# Designing a minibinder against a Corynebacterium thioredoxin-family protein

The target was a Corynebacterium protein of the thiol-disulfide isomerase and thioredoxin family.

Target sequence: MSSLDNAPLLELDVQEWVNHEGLSNEDLRGKVVVVEVFQMLCPGCVNHGVPQAQKIHRMIDESQVQVIGLHSVFEHHDVMTPEALKVFIDEFGIKFPVAVDMPREGQRIPSTMKKYRLEGTPSIILADRKGRIRQVQFGQVDDFVLGLLLGSLLSETDET

Starting binder sequence: VKLSEEDRERLRRRFLEVGGTEEEFEEAIRIYFEGAETEDEVDLELLAIFMGLYAIYLEQERRR

Backbone model:
């Protein structure tokens, strides 16, 4: 039994997809998945995380790597609405799918962020071709290291 | 605008640290800029991602 049998599966708790019809777990099967967890008013997200996700989306074919933006609002809830997010996506030319993390009634932290104990934004979640979470990283991820991680996950021959 | 010597050296050192060779680094640079739409613009973040990916590709080739 490999240690990978115990890795949690990536399951996003989505309120709505703001620029896409939605991605199921079946849609993600066979792809390395990069989830950029962000807030549109987070400076680290705007200056580093989101642009990095955009570069991955442009560089690696979507059949191999699926980039997903997850808007996980845990502060300024009355400002960072889905409506505002749609404007942000359009103004910043974001082409990868973006979803709104499911709010929890009366709670500050939304569902996916709570489930994976994310420390804040930006955060990145990497899942392998079988949907297993392999990396969760709070803060800025070094570009060279990200390349190594993605290449390693892409090179895995997960039982073709 | 060309890749600065400082940035190039930084990437080279990182590439070598993960097991790449000088020759492999130079080839990666050539591949990255080969057929490029412009050689006078450098996106350092994208290049760094590429170099990490290429290092793993070379590791897999050596295991063949």
């Amino acid at each position: 039994m490999s240690s990978l049998d115990n890795a949690p599966l990536l399951e996003l708790d989505v309120q709505e997809w703001v620029n896409h019809e939605g991605l199921s777990n079946e849609d993600l099967r066979g792809k390395v998945v990069v989830v950029e967890v962000f807030q549109m008013l987070c400076p680290g997200c705007v200056n580093h995380g989101v642009p990095q996700a955009q570069k991955i989306h442009r560089m690696i074919d979507e059949s191999q790597v699926q980039v997903i933006g997850l808007h996980s609002v845990f502060e300024h809830h009355d400002v960072m609405t889905p409506e505002a997010l749609k404007v942000f996506i359009d103004e910043f030319g974001i082409k990868f799918p973006v979803a709104v993390d499911m709010p929890r009634e009366g709670q500050r932290i939304p569902s996916t962020m709570k489930k994976y104990r994310l420390e804040g934004t930006p955060s990145i979640i990497l899942a392998d071709r079988k949907g297993r979470i392999r990396q969760v990283q709070f803060g800025q991820v070094d570009d060279f290291v990200l390349g190594l991680l993605l290449g390693s996950l892409l090179s895995e021959t997960d039982e073709t | 605008v060309k890749l600065s010597e400082e940035d190039r050296e930084r990437l080279r050192r990182r590439f070598l640290e993960v097991g790449g060779t000088e020759e492999e680094f130079e080839e990666a640079i050539r591949i990255y800029f080969e057929g490029a739409e412009t050689e006078d613009e450098v996106d350092l973040e994208l290049l760094a991602i590429f170099m990490g990916l290429y290092a793993i590709y070379l590791e897999q080739e050596r295991r063949r």

All structures and binding effects here were computed, and none has been tested by experiment.

## The third helix and the loop before it

The first variant was G52S, at a third-helix glycine that just grazed the target's F144, G147 and L148. The substitution sharply reduced predicted affinity relative to the starting design, which served as the baseline. No reliable bound arrangement emerged. The helix probably lay too close to the target here to fit a side chain.

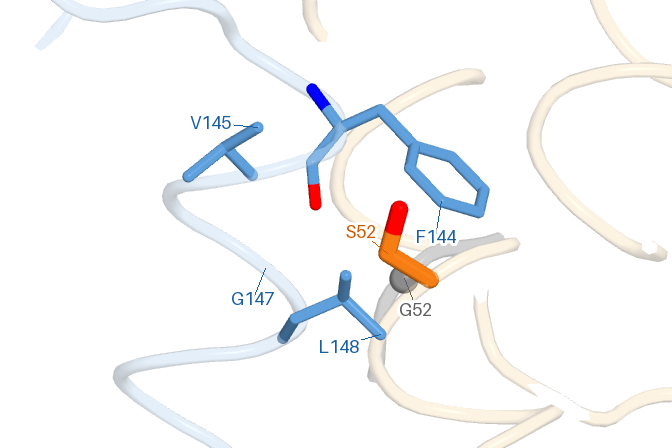
G52S overlaid on the baseline pose near target F144, G147 and L148, with the old residue gray, the new one orange and the target's residues blue. Each close-up shows one of several predicted models, with close polar atoms joined by dashes; the description keeps to bonds found in a majority of the models.

D43E lengthened a loop aspartate that formed a salt bridge with target K55. In models of the complex, this variant bound far less favorably than the baseline, and its placement was uncertain. The charge was unchanged, so reach or local backbone preference may have mattered.

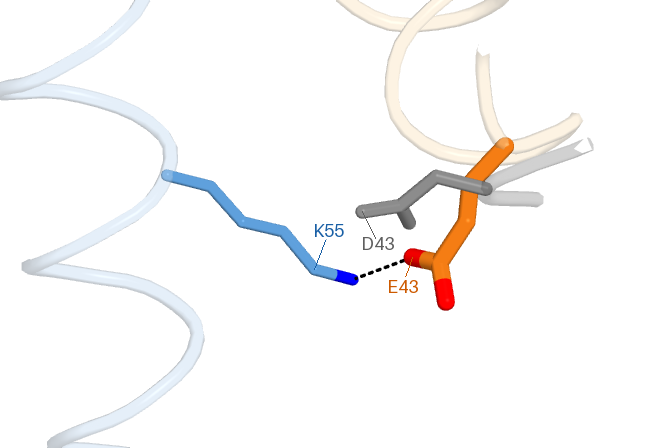
D43E beside target K55.

Next came V42D, E45K and F50Y together. Binder V42 had no lasting target contact, F50 brushed target M59, and E45 lay against target K55 and D143, forming a salt bridge with the lysine. I'd call the trio a heavy loser for predicted binding. The complex could not be modeled with confidence, and no single replacement could be blamed.

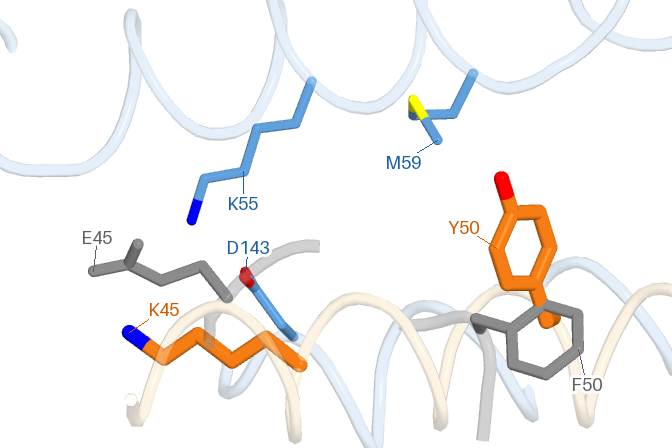
E45K and F50Y with target K55, M59 and D143.

Another variant combined F15R, E45L and L46M. Binder F15, in the first helix, skimmed target F144, E45 paired with target K55, and L46 rested on target K55 and M59. The combination greatly weakened modeled binding and left no dependable pose. Losing the salt bridge or disturbing hydrophobic packing could have contributed.

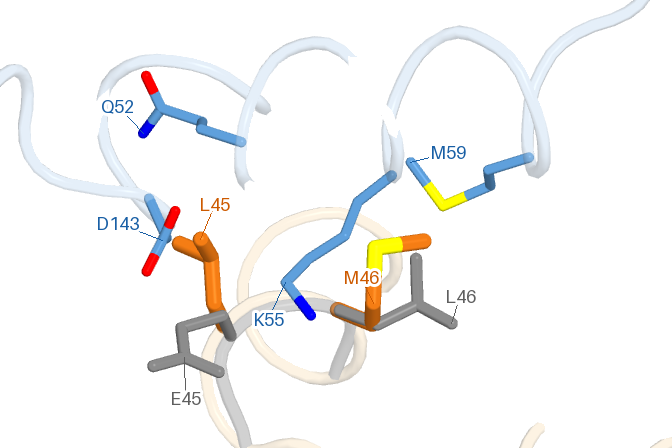
E45L and L46M overlaid on the baseline pose near target K55, M59 and D143.

G52A added only a methyl group to the glycine facing target F144, G147 and L148. Against the baseline, it was predicted to make a much poorer binder, with no convincing docked position. Alanine usually suits a helix better than glycine does, so lack of room seemed the likelier cause.

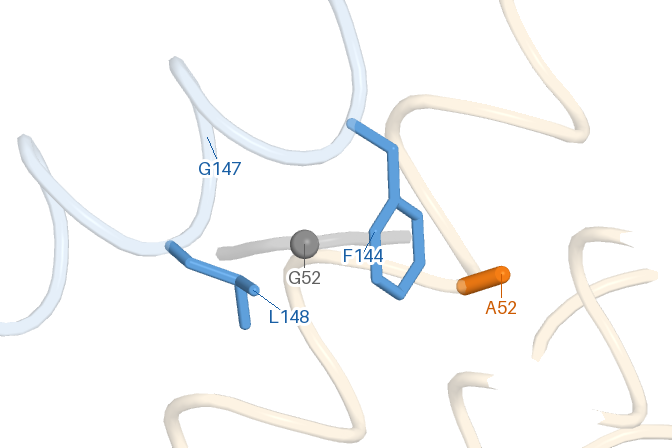
G52A overlaid on the baseline pose near target F144, G147 and L148.

R14E, E45K and A48E then changed three interface positions. Binder R14 formed a salt bridge with target D142 and leaned on F144, binder E45 paired with target K55, and binder A48 sat against target D143 and F144. For predicted binding, the set was strongly detrimental, and the pose was unresolved. Each replacement would have put a charge near a like charge on the target, though their effects could not be separated.

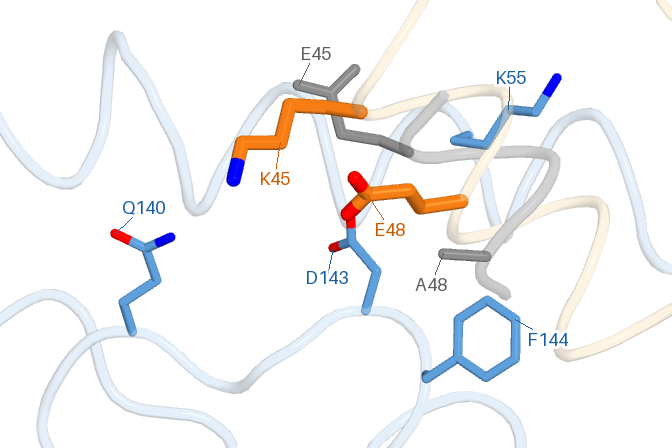
E45K and A48E with target K55, Q140, D143 and F144.

## The surfaces around target G151 and K55

I56W enlarged a third-helix isoleucine that rested on target L148 and G151. The substitution reduced computed affinity by a wide margin. The tryptophan lay on target G151 and S152 and made hydrogen bonds to S155 and the G151 backbone, but it no longer packed against L148. The new polar contacts apparently did not make up for a bulky ring fitting poorly.

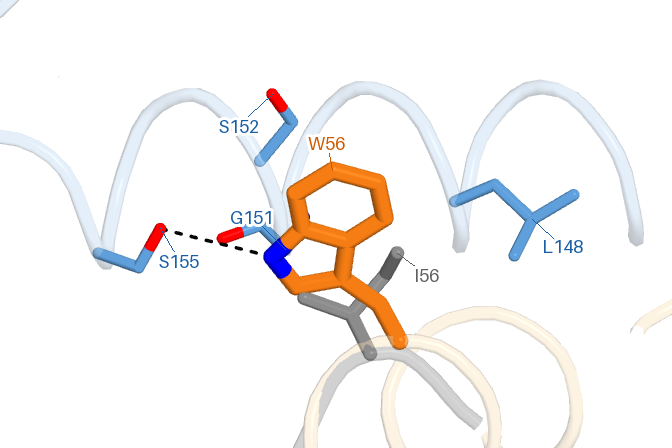
I56W with target L148, G151, S152 and S155.

E45K by itself reversed the charge of the glutamate beside target K55 and D143. This variant bound far less favorably than the baseline in the models, which settled on no clear pose. A lysine might have paired with D143, but repulsion from target K55 plausibly outweighed that.

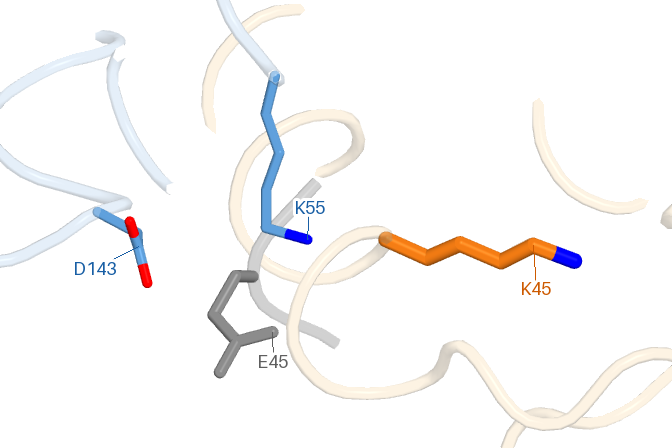
E45K overlaid on the baseline pose near target K55 and D143.

I49Y replaced a third-helix isoleucine nestled against target M59 and D143. I'd count it as a major loss for predicted binding. No trustworthy complex resulted, perhaps because the long, rigid ring did not fit the isoleucine's space.

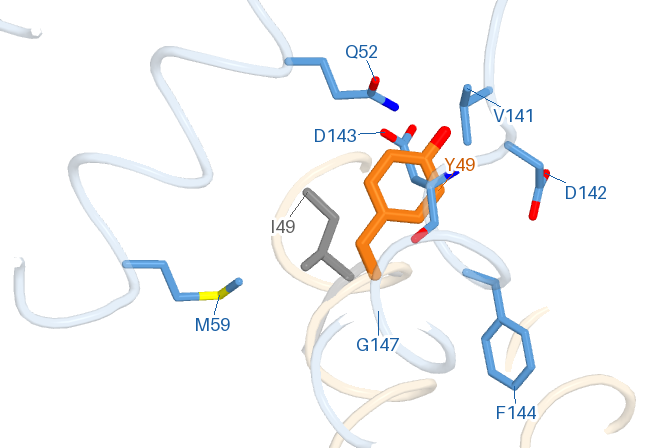
I49Y overlaid on the baseline pose near target M59, D143, F144 and G147.

## Residues facing target F144 and L148

G52N placed an amide side chain where glycine lightly touched target F144, G147 and L148. It severely weakened predicted binding, and the binder's position was again uncertain. Serine, alanine and asparagine differ in polarity yet fared alike, which pointed to crowding.

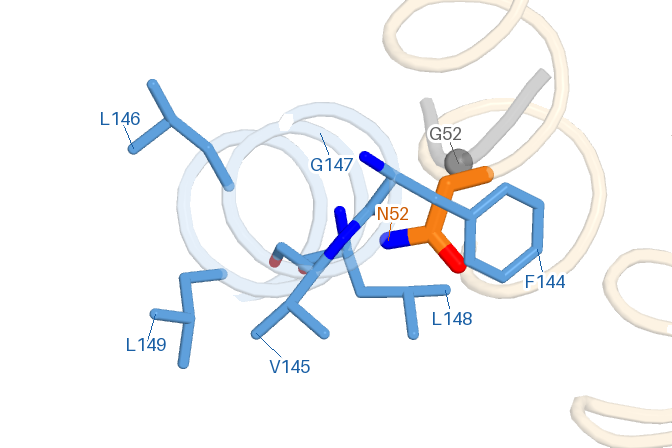
G52N overlaid on the baseline pose near target F144, G147 and L148.

A48L enlarged the alanine that met target D143 and F144. The result was predicted to be a poorer binder than the baseline. Leucine kept both contacts, and binder L11 gained one with target F144. The contacts did not explain the decline, though the extra bulk may have strained the fit.

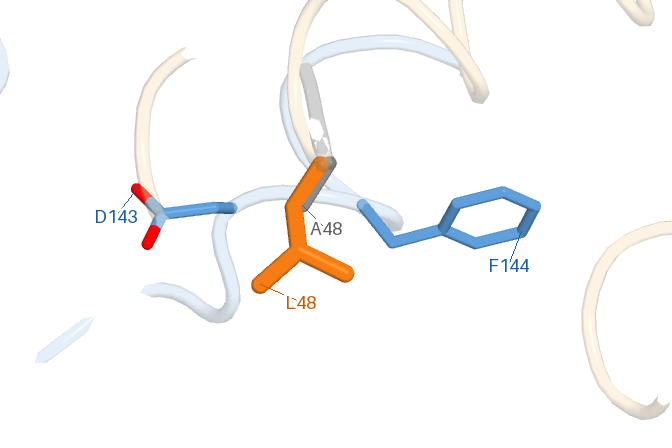
A48L with target D143 and F144.

A55K replaced a third-helix alanine that only skirted target L148. For computed binding, it was about neutral, and it was not kept. The lysine packed against target L148, and binder L53 gained a backbone hydrogen bond with target G147. There seemed to be room for a long side chain here, but little reward.

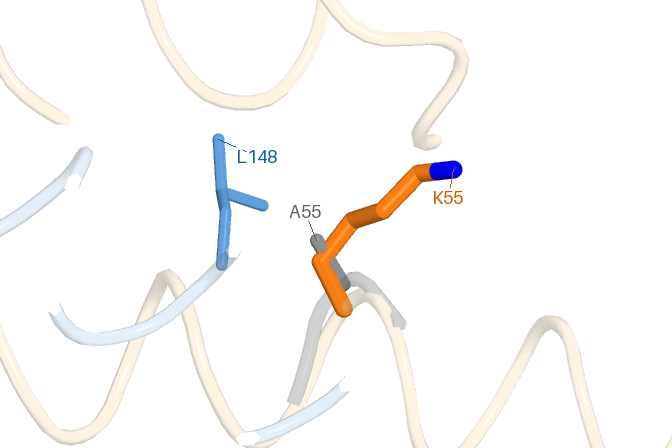
A55K beside target L148.

## The two ends of the third helix

E45P removed the glutamate that paired with target K55 while also lying near the like-charged D143. The substitution enhanced predicted affinity and became the new baseline. Proline still packed on target K55 but no longer on D143. Binder L53 gained the backbone hydrogen bond with target G147, while binder A48 lost touch with target F144.

The salt bridge thus appeared dispensable. Proline probably relieved repulsion from D143 without adding lysine's positive charge, and it often fits well in the first turn of a helix.

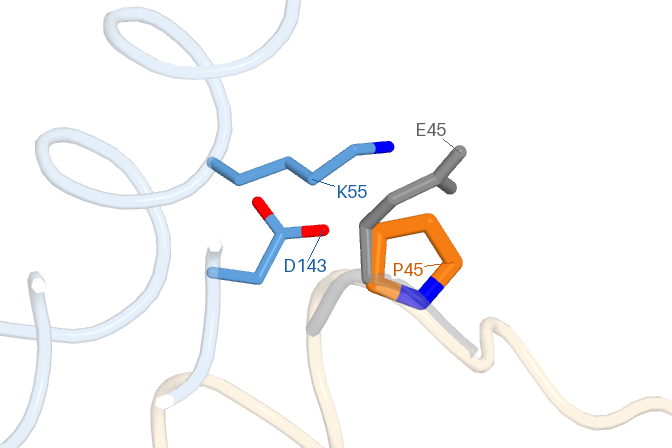
E45P with target K55 and D143.

I56V trimmed one carbon from the binder isoleucine, which now touched target L148, G151 and S152. In the modeled complex, this variant bound more favorably than the baseline, and it was carried forward. Valine kept the contacts with L148 and G151 but not S152, and binder A48 regained target F144. Together with the tryptophan result, this suggested that a compact hydrophobic residue let the helix sit better.

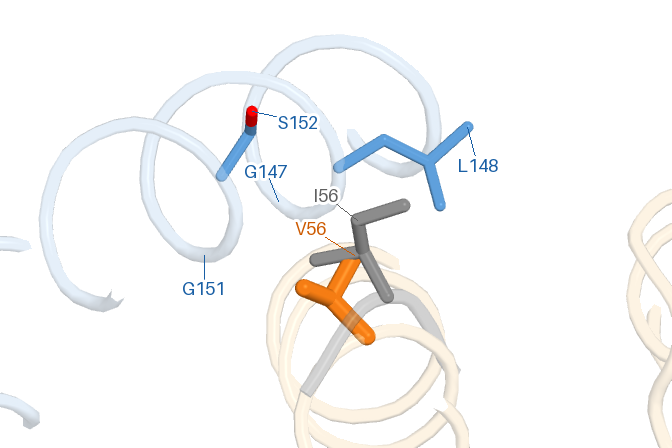
I56V with target G147, L148, G151 and S152.

## The loops and the face toward target M59

V1N, E37G and E41D changed three binder loop residues, none in sustained contact with the target. I'd call the set a winner for predicted binding, and all three joined the baseline. The new residues made no lasting target contacts either, so the interface offered no explanation. An effect on the binder's own shape was possible, but no one replacement could take the credit.

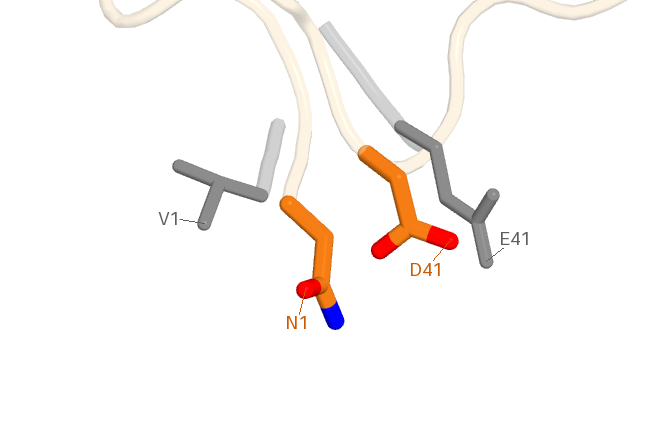
V1N and E41D, with no target residue near enough to be drawn.

P45V, L46V and A55G came together. Binder P45 touched target K55, L46 lay on target K55 and M59, and A55 grazed target L148. The combination greatly weakened computed binding. Both valines kept those contacts, and V45 added target D143. However, the glycine had no steady partner, and binder D43 lost a salt bridge it had by then formed with target R58. Valine and glycine are modest to poor helix formers, so the three may jointly have loosened the helix.

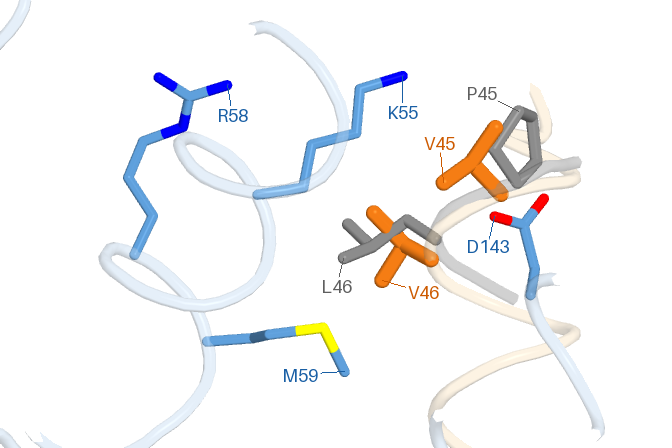
P45V and L46V with target K55, R58, M59 and D143.

I49Y was then tried on the updated baseline, where the isoleucine still met target M59 and D143. It was again predicted to give a much poorer binder. This time a pose emerged, with tyrosine touching target I56, M59, I60, D143, L146, G147 and L150. Meanwhile binder A48 lost its contact with target D143, and binder L53 lost its hydrogen bond with target G147. The ring seemed to win its contacts by wedging its neighbors out of place.

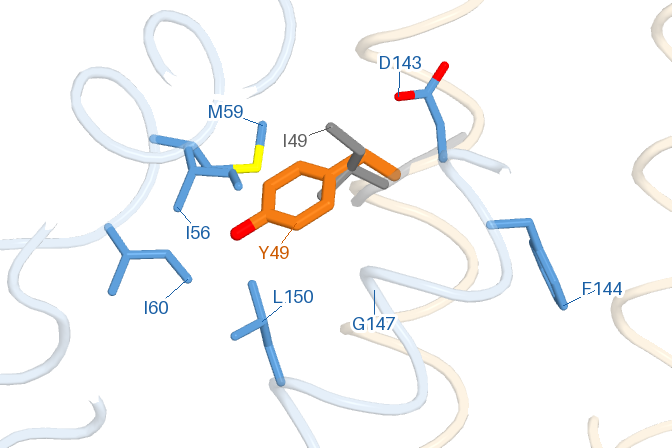
I49Y with target I56, M59, I60, D143, G147 and L150.

## Contacts with target F144 and S155

A48S, M51E and Q60Y altered three third-helix residues. Binder A48 touched target D143 and F144, M51 rested on target F144, and Q60 met target S155. For modeled binding, the set was highly detrimental, and no credible pose remained. Making the cover over F144 more polar was a plausible cause, though the tyrosine could also have contributed.

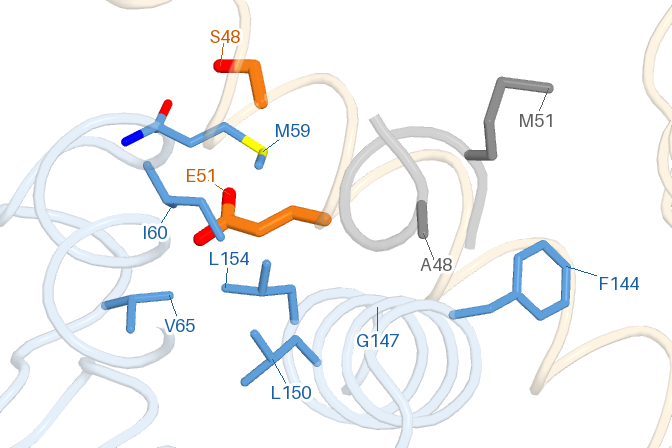
A48S and M51E overlaid on the baseline pose near target M59, F144, G147 and L150.

Q60N shortened the binder glutamine that lay against target S155. The substitution was roughly neutral for predicted affinity, so the baseline stayed. Asparagine only just reached S155, suggesting that this peripheral contact contributed little.

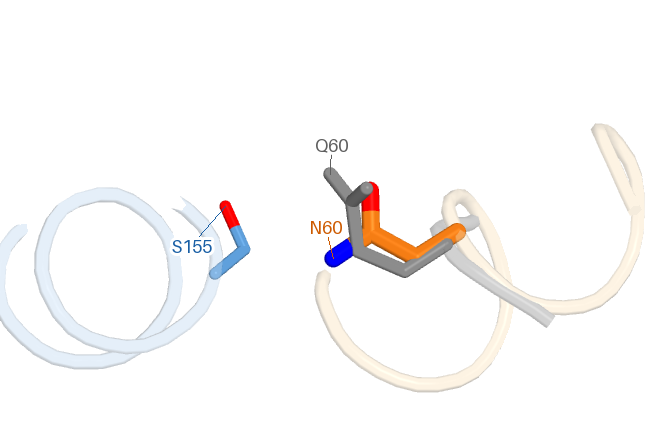
Q60N beside target S155.

## What the target wants

The best design carried V1N, E37G, E41D, E45P and I56V. It was predicted to bind far better than the start, with a confidently modeled interface.

Final binder sequence: NKLSEEDRERLRRRFLEVGGTEEEFEEAIRIYFEGAGTEDDVDLPLLAIFMGLYAVYLEQERRR

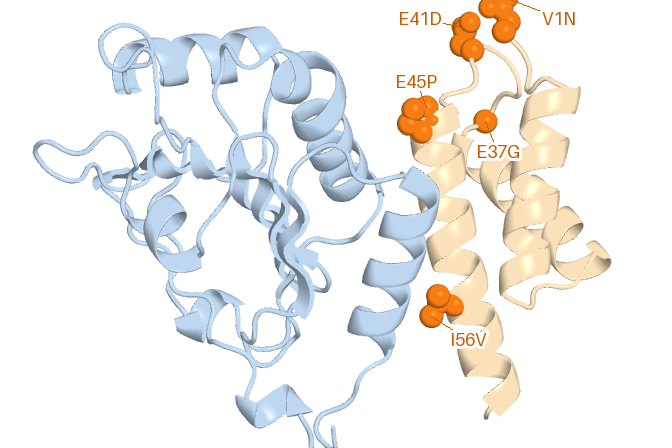
The whole final complex, with the target pale blue, the binder pale orange and the side chains that differ from the start shown as orange spheres.

The predictions favored a binder helix lying close against the target's F144 to G151 stretch. That meant glycine at binder position 52, alanine over leucine at 48, isoleucine over tyrosine at 49 and a compact valine at 56. In the final model, binder V18 and M51 helped cover target F144, while binder L46, I49, F50 and L53 gathered around target M59. L53 also formed a backbone hydrogen bond with target G147. Several of these hydrophobic residues were never varied alone, so their roles rested on the structure.

At the charged edge, the models favored aspartate at binder position 43, paired with target K55 and R58, and proline at 45. Binder R14 kept its salt bridge with target D142. Positions 55 and 60 tolerated lysine and asparagine, respectively.

The predictions argued against any side chain at binder position 52, glutamate at 43, lysine at 45, and large aromatic rings at 49 or 56, even when those rings added contacts.